Designing a nanobody against a Klenkia terrae protein

The target was an unannotated protein from Klenkia terrae, possibly just one domain of it.

Target sequence: MPAEPVTTEQDCPYLDTAFVEDTVGQQTPTVTTTGIPGGPPPGCTFAKPNGEPALTVEITQAADGVAARTAAVERVAGIGGTAVTDIADGGGIAVGTSQTVLAVADGTLVVVVTVNQESSLQAREITQTVVAAV

Starting nanobody, numbered sequentially along the chain: EVKLVESGGGLVQPGGSLRLSCAASGSTSIIAIMGWYRQTPGKQRDLVADILINGKAAYGDSVKGRFTISRDNTKNTVYLQMNSLKPEDTAVYYCYGEGDNLGKYWGQGTQVTVSS

Predicted structure:
Amino acid sequence: MPAEPVTTEQDCPYLDTAFVEDTVGQQTPTVTTTGIPGGPPPGCTFAKPNGEPALTVEITQAADGVAARTAAVERVAGIGGTAVTDIADGGGIAVGTSQTVLAVADGTLVVVVTVNQESSLQAREITQTVVAAV
Amino acid sequence: EVKLVESGGGLVQPGGSLRLSCAASGSTSIIAIMGWYRQTPGKQRDLVADILINGKAAYGDSVKGRFTISRDNTKNTVYLQMNSLKPEDTAVYYCYGEGDNLGKYWGQGTQVTVSS
């Protein structure tokens, strides 16, 4: 049986809050992590003063590298995504009017970055920073 | 219309090798992701290996170390070198591609049989 994820208000272990605020141009006073102790790096949520997320990072473990890339592509394929082949082990990006979702494989990890804006630049910069740290 | 055409399947003894090829035609751009699925009777297709336009490859655990995927972007062609073949590698192998819009393309399949 998989252990239950734990959500904690604390700094994200792989993203500096000042860097996030500068990149997305929004104040994010509340940071929470969600993860399984001893498992892959936790997900992180950077919330605005009104409680809504400005940035969410999800990290999950896939069975192997092909499963990770497949999951990354499938995360965005149904919402108008296009291929990303130049970050980590690849995946896709969907740029919407109210949010951008970028998903990539990094080894056997699936990294999903959601920003609350129409910005491939923000999503790409955050994703590149996450992949470099995890 | 993009068409994927496989070649190179056949019958081989355990421990042998085969090389599959798959050429994409009808595309004006290089396909972002190319790879191979395989299917045994009564099972869903399993992703064997895939390779990005920049040459970065990924493999399923059951073939890692035995199979090598590569591509020639000038020919829009993907290859699968299968070494140390086992009877459990017996399957229909399907060429697979995903374009920039993540549209999926499938070949018609080529039979690989590994038996004594």

All structures and binding changes here were computed predictions, not measurements.

1. The first mutant combined Ala32Gly in CDR1 with Gly99Arg and Asp100Asn in CDR3. Ala32 had grazed target Ala83 and Thr85, Gly99 had grazed Ala83, and Asp100 had made a backbone-to-backbone hydrogen bond with Ala83. Where these mutations were made, predicted affinity fell steeply, and the starting design remained the reference. No reliable pose emerged. An arginine may have been too bulky in place of glycine, but no mutation could be blamed individually.

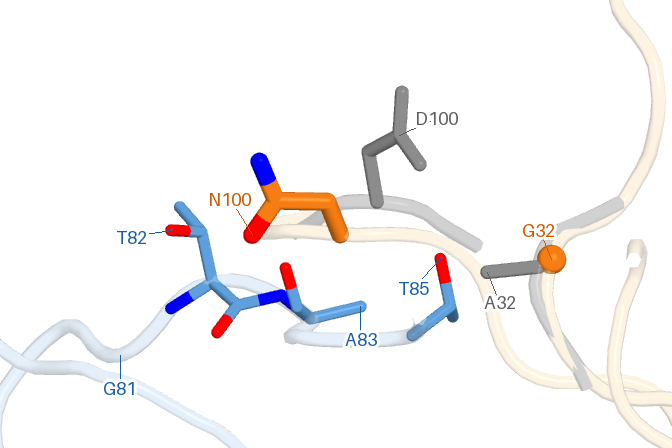
Asp100Asn and Ala32Gly, laid onto the earlier design's pose near target Gly81, Thr82, Ala83 and Thr85, with old side chains gray, new ones orange and target residues blue. Throughout, dashed lines are the polar contacts of just the one model drawn; the discussion ignores those that don't recur across predictions.

2. Leu52Phe in CDR2 was paired with Leu102Lys in CDR3. Leu52 had rested on target Arg69 and Thr85, and Leu102 on target Val73, Ala77, Gly81, Thr82 and Ala83. The binder bearing both greatly underperformed the reference in the prediction. Its placement was uncertain. Lysine's charge probably suited the largely nonpolar patch poorly, and the phenylalanine ring may also have crowded its site.

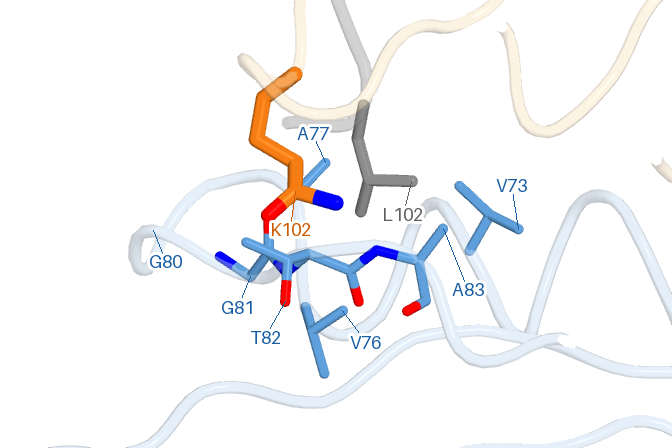
Leu102Lys beside target Val73, Val76, Ala77 and Gly80 to Ala83.

3. Asp50Ile, Ile51Leu and Tyr59Thr all lay in CDR2. Asp50 had packed against target Arg69 and formed a salt bridge with it, while Ile51 had brushed Arg69 and Tyr59 had brushed target Asp64, Gly65 and Val66. Together they seemed to diminish predicted affinity sharply. The complex could not be modelled with confidence. Removing the charge partner of Arg69 was a plausible cause, though it was not isolated.

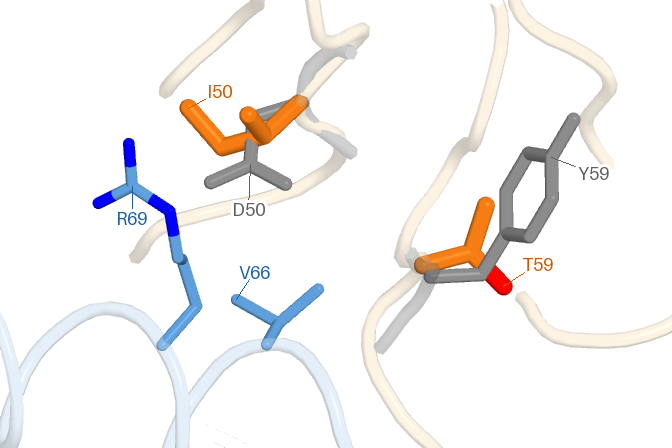
Asp50Ile and Tyr59Thr with target Val66 and Arg69.

4. Next came Leu52Ile and Lys56Arg in CDR2. Leu52 had lain against target Arg69 and Thr85. Lys56 had formed a backbone hydrogen bond to Arg69, a hydrogen bond to the backbone of target Ala88 and a salt bridge with target Asp89. Given these mutations, the mutant was expected to far surpass the reference in binding, and it became the new reference. Both positions kept their contacts and added packing, Ile52 on Asp89 and Arg56 on Ala88 and Asp89, while binder Ile33 reached Arg69. The pair may have seated the loop more snugly, but neither earned the credit alone.

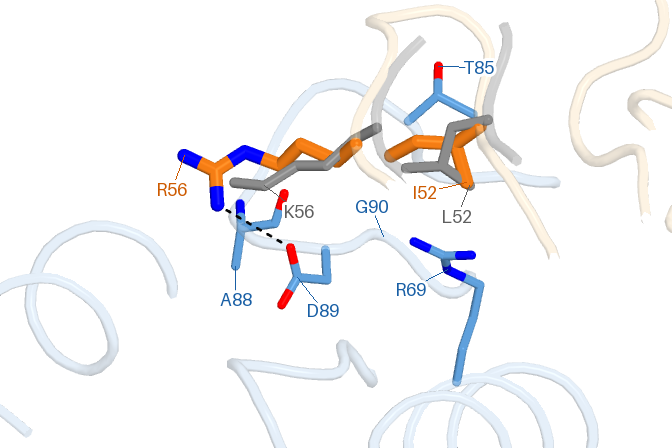
Leu52Ile and Lys56Arg among target Arg69, Thr85, Ala88, Asp89 and Gly90.

5. Ile53Tyr changed a CDR2 residue that had packed against target Thr85. The prediction classed this mutant as affinity-reducing, and it was set aside. Tyr53 still lay on Thr85, so the larger ring gained no new partner, and the contacts did not explain the loss.

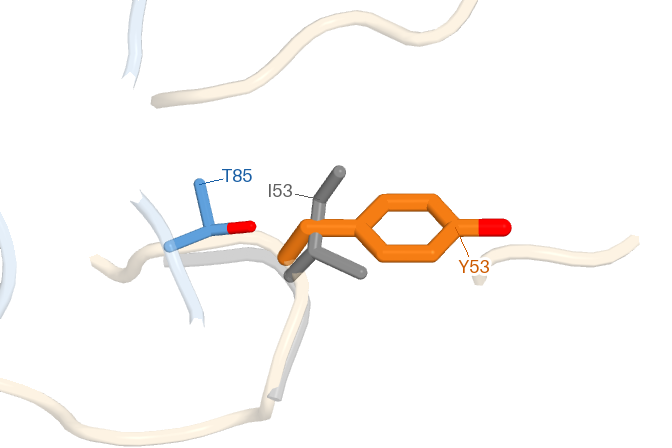
Ile53Tyr next to target Thr85.

6. Ala57Pro in CDR2 accompanied Glu98Leu and Gly103Lys in CDR3. Ala57 had only skimmed target Arg69, Glu98 had skimmed target Val73, and Gly103 had lacked any steady contact. Predicted binding after these mutations improved, and all three entered the reference. Leu98 now packed on Val73 and binder Leu102 reached target Val76, although binder Ile52 left Thr85. Pro57 and Lys103 added no contacts. Replacing a carboxylate with a hydrocarbon beside the helix's valines probably helped, though proline might also have stiffened CDR2.

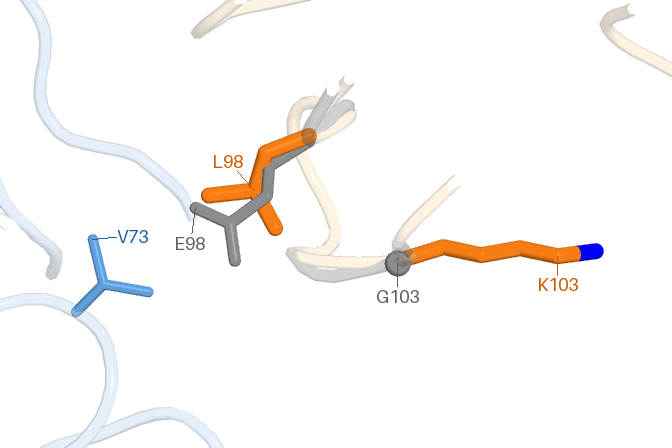
Glu98Leu and Gly103Lys with target Val73.

7. Asp50Gln and Ile52Gln altered two CDR2 partners of target Arg69. Asp50 had held it through a salt bridge and a backbone hydrogen bond, and Ile52 had packed against it. Where both became glutamine, predicted affinity dropped steeply, and the pair was discarded. No dependable pose was found. Neutral, polar glutamine could presumably replace neither the charge at 50 nor the hydrophobic surface at 52.

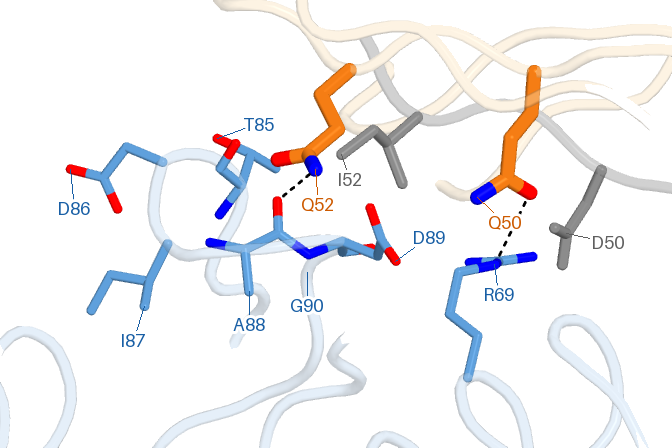
Ile52Gln and Asp50Gln near target Arg69 and the stretch from Thr85 to Gly90.

8. Ile51Leu was tried with Arg56Asn. Ile51 had lightly touched target Arg69, whereas Arg56 had hydrogen-bonded to Arg69 and Ala88, packed on Ala88 and Asp89, and paired with the charge of Asp89. The binder bearing these mutations was predicted to underperform the reference badly. Leu51 still brushed Arg69, but Asn56 kept only its backbone bond to that residue. Binder Asn54 lost its hydrogen bond to the Thr85 backbone, although Ile52 gained packing on target Thr85 and Gly90. Asparagine was probably too short to reach the Ala88 loop, but Leu51 may have shared the blame.

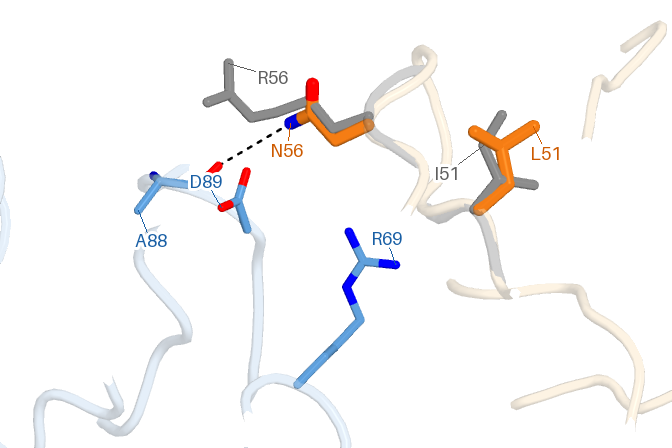
Arg56Asn and Ile51Leu with target Arg69, Ala88 and Asp89.

9. Pro57Ile was combined with Leu102Ile. Pro57 had grazed target Arg69, and Leu102 had covered target Val73, Val76, Ala77 and Gly81 to Ala83. The pair seemed to diminish modelled affinity greatly and was not kept. Ile57 made no steady contact, and Ile102 missed Val76. Binder Asp50 and Arg56 lost their backbone bonds to Arg69, and binder Ala58 left target Gly65, though Ile52 regained Thr85. A shifted CDR2, or isoleucine's earlier branching at 102, could have been responsible.

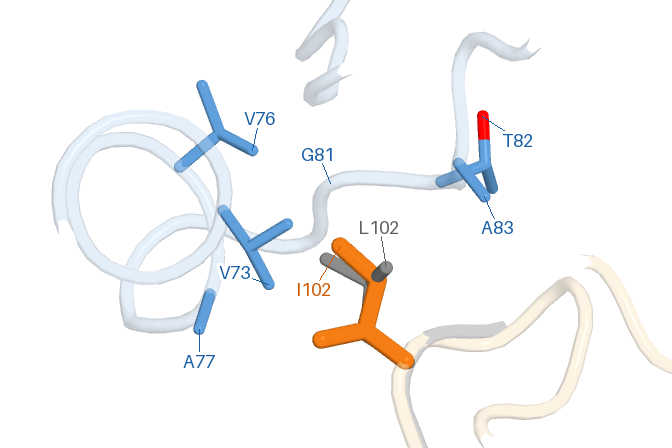
Leu102Ile against target Val73, Val76, Ala77 and Gly81 to Ala83.

10. Ile52Leu restored the starting residue at a CDR2 position that by then packed only on target Arg69. Given this mutation, the mutant was expected to surpass the reference, and it took over that role. Leu52 spanned target Arg69, Thr85, Asp89 and Gly90, so its shape apparently bridged helix and loop better. Isoleucine had therefore not been needed to sustain the gain from mutant 4.

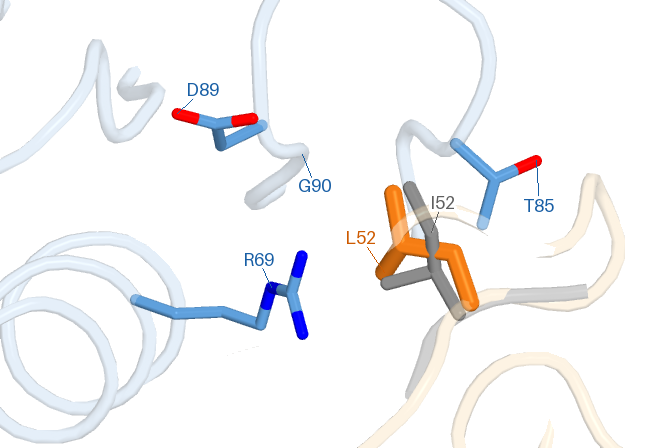
Ile52Leu among target Arg69, Thr85, Asp89 and Gly90.

11. Arg56Lys was another reversion, of the residue bonded to target Arg69 and Ala88 and salt-bridged to Asp89. This mutant was classed as roughly affinity-neutral in the prediction, and Arg56 stayed. Lys56 kept both hydrogen bonds but lost the salt bridge and the packing on Ala88 and Asp89. Reaching the Ala88 backbone thus appeared to matter more than the ion pair. Since neither mutation from mutant 4 was now essential, their effects probably depended on the surrounding sequence.

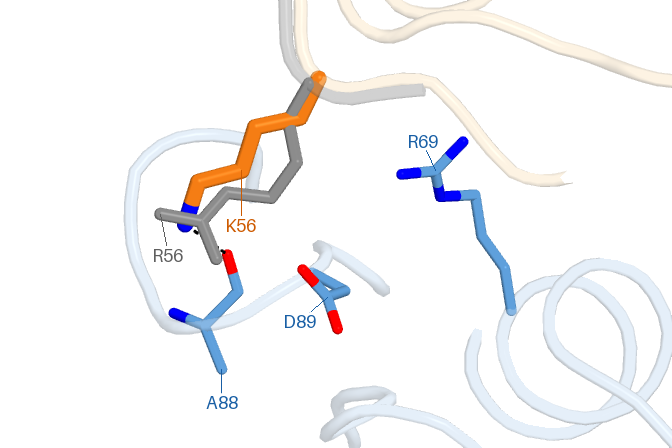
Arg56Lys with target Arg69, Ala88 and Asp89.

12. Ala32Leu in CDR1 was joined by Pro57Asp in CDR2. Ala32 had made slight contact with target Ala83 and Thr85, and Pro57 with target Arg69. Predicted binding after these mutations was much reduced, and both were dropped. The pose was too uncertain to interpret. Leucine may have lacked room, or losing proline may have loosened CDR2.

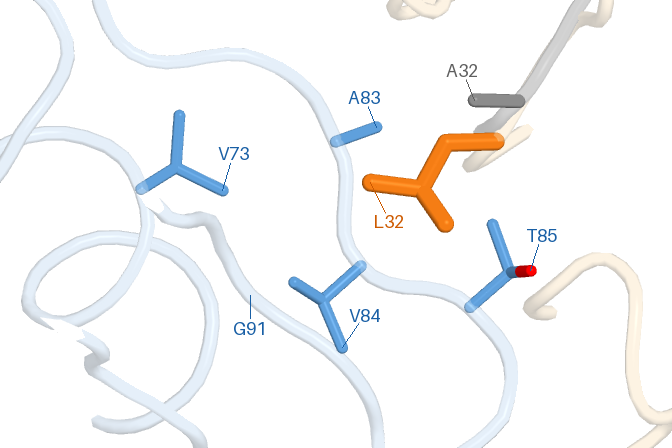
Ala32Leu near target Val73, Ala83, Val84, Thr85 and Gly91.

13. Asp100Gly and Leu102Val both lay in CDR3. Asp100 had bonded backbone to backbone with target Ala83, and Leu102 had filled the patch from target Val73 to Ala83. Where these mutations were made, computed affinity fell a long way, leaving the reference unchanged. Gly100 kept the bond, but Val102 missed Val76, as Ile102 had. Valine's shorter reach or glycine's flexibility might have explained the loss.

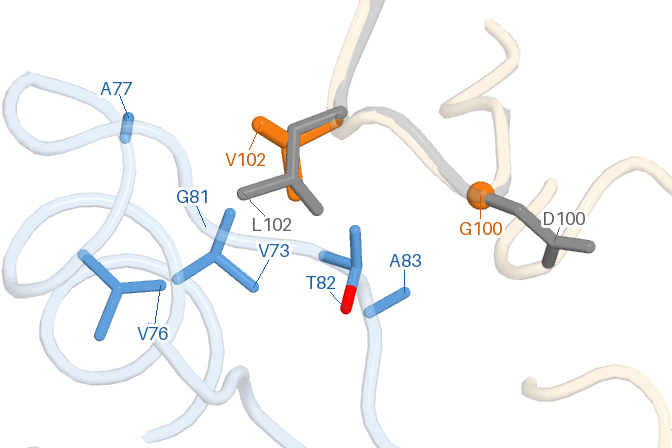
Leu102Val and Asp100Gly by target Val73, Val76, Ala77 and Gly81 to Ala83.

14. Leu52Arg changed only the CDR2 leucine lying on target Arg69, Thr85, Asp89 and Gly90. The binder bearing it was predicted to underperform the reference by a wide margin. Arg52 packed on Thr85 and Asp89 and bonded to the Ala88 backbone, but left Arg69 and Gly90. Binder Ile33 also lost Arg69, as did the backbone bonds from Asp50 and Arg56. A second bulky cation probably displaced this central target arginine.

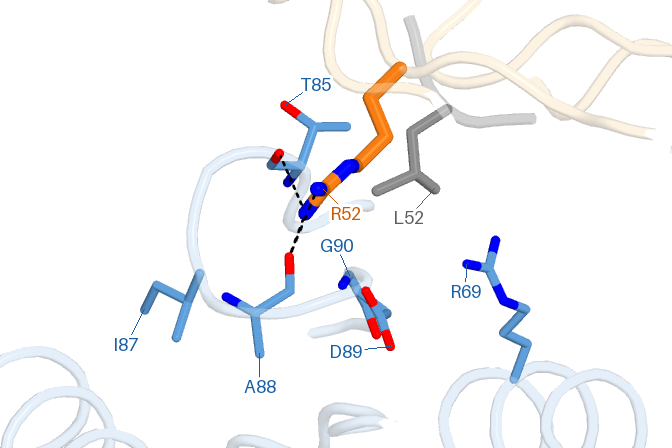
Leu52Arg with target Arg69, Thr85 and Ile87 to Gly90.

15. Ala58Gly in CDR2 came with Asp100Ile in CDR3. Ala58 had sat against target Gly65 and Val66, and Asp100 had bonded to the backbone of target Ala83. The two seemed to weaken predicted affinity severely and were rejected. Gly58 only brushed Val66 and Arg69, while Ile100 kept the bond and added packing on Ala83. Binder Asp50 traded its backbone bond to Arg69 for packing, Leu52 left Thr85, and framework Asp61 stopped packing on target Asp64. Losing alanine's methyl may have unseated CDR2, although Ile100 could not be excluded.

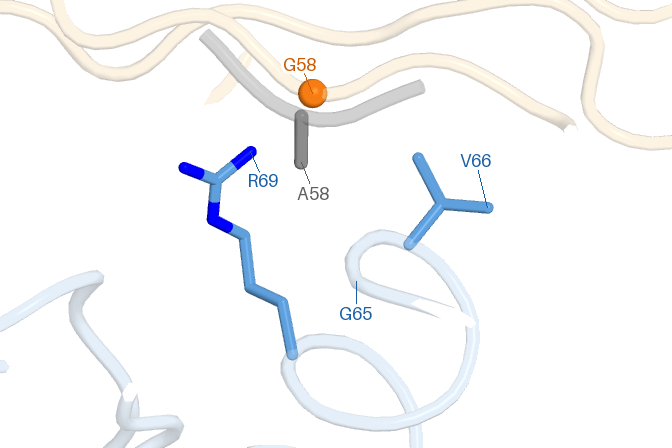
Ala58Gly beside target Gly65, Val66 and Arg69.

16. Tyr59Phe removed a hydroxyl from a CDR2 residue that had skimmed target Asp64, Gly65 and Val66. Given this mutation, the mutant was expected to about equal the reference, which was retained. Phe59 made the same light contacts, suggesting that the hydroxyl contributed little.

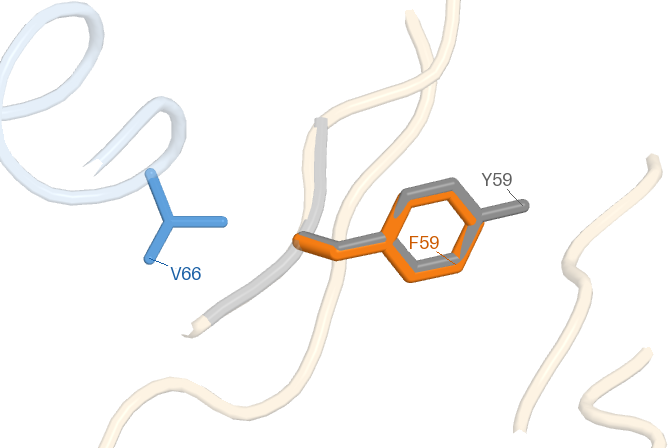
Tyr59Phe near target Val66.

The best design overall was mutant 10, which differed from the start by Lys56Arg, Ala57Pro, Glu98Leu and Gly103Lys. It had a confidently modelled interface and was predicted to bind far better than the starting nanobody.

Final sequence: EVKLVESGGGLVQPGGSLRLSCAASGSTSIIAIMGWYRQTPGKQRDLVADILINGRPAYGDSVKGRFTISRDNTKNTVYLQMNSLKPEDTAVYYCYGLGDNLKKYWGQGTQVTVSS

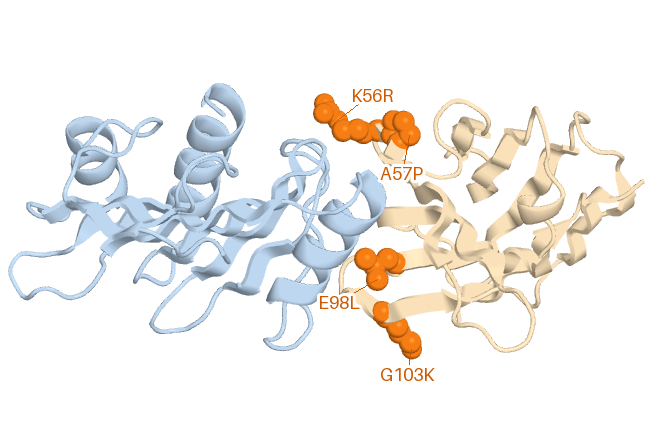
The whole final complex, with the target pale blue, the binder pale orange and side chains differing from the start as orange spheres.

The predictions favored a binder that surrounded target Arg69, with acidic Asp50 as its charge partner and Ile33 and Leu52 packed against it. Position 56 suited a long basic side chain, arginine or lysine, reaching the target's Ala88 backbone. Binder Ile53 and Asn54 held target Thr85, while Ala58 and framework Leu47 covered Val66. In CDR3, the predictions favored leucines at 98 and 102 on the nonpolar patch around target Val73, with the backbone of residue 100 bonded to Ala83. Either tyrosine or phenylalanine served at 59.

The clearest things to avoid were arginine at 52 and tyrosine at 53, each tested alone. Removing the charge at 50, shortening 56 or 58, and replacing Ala32, Pro57, Asp100 or Leu102 were also disfavored, though only in combination with other mutations.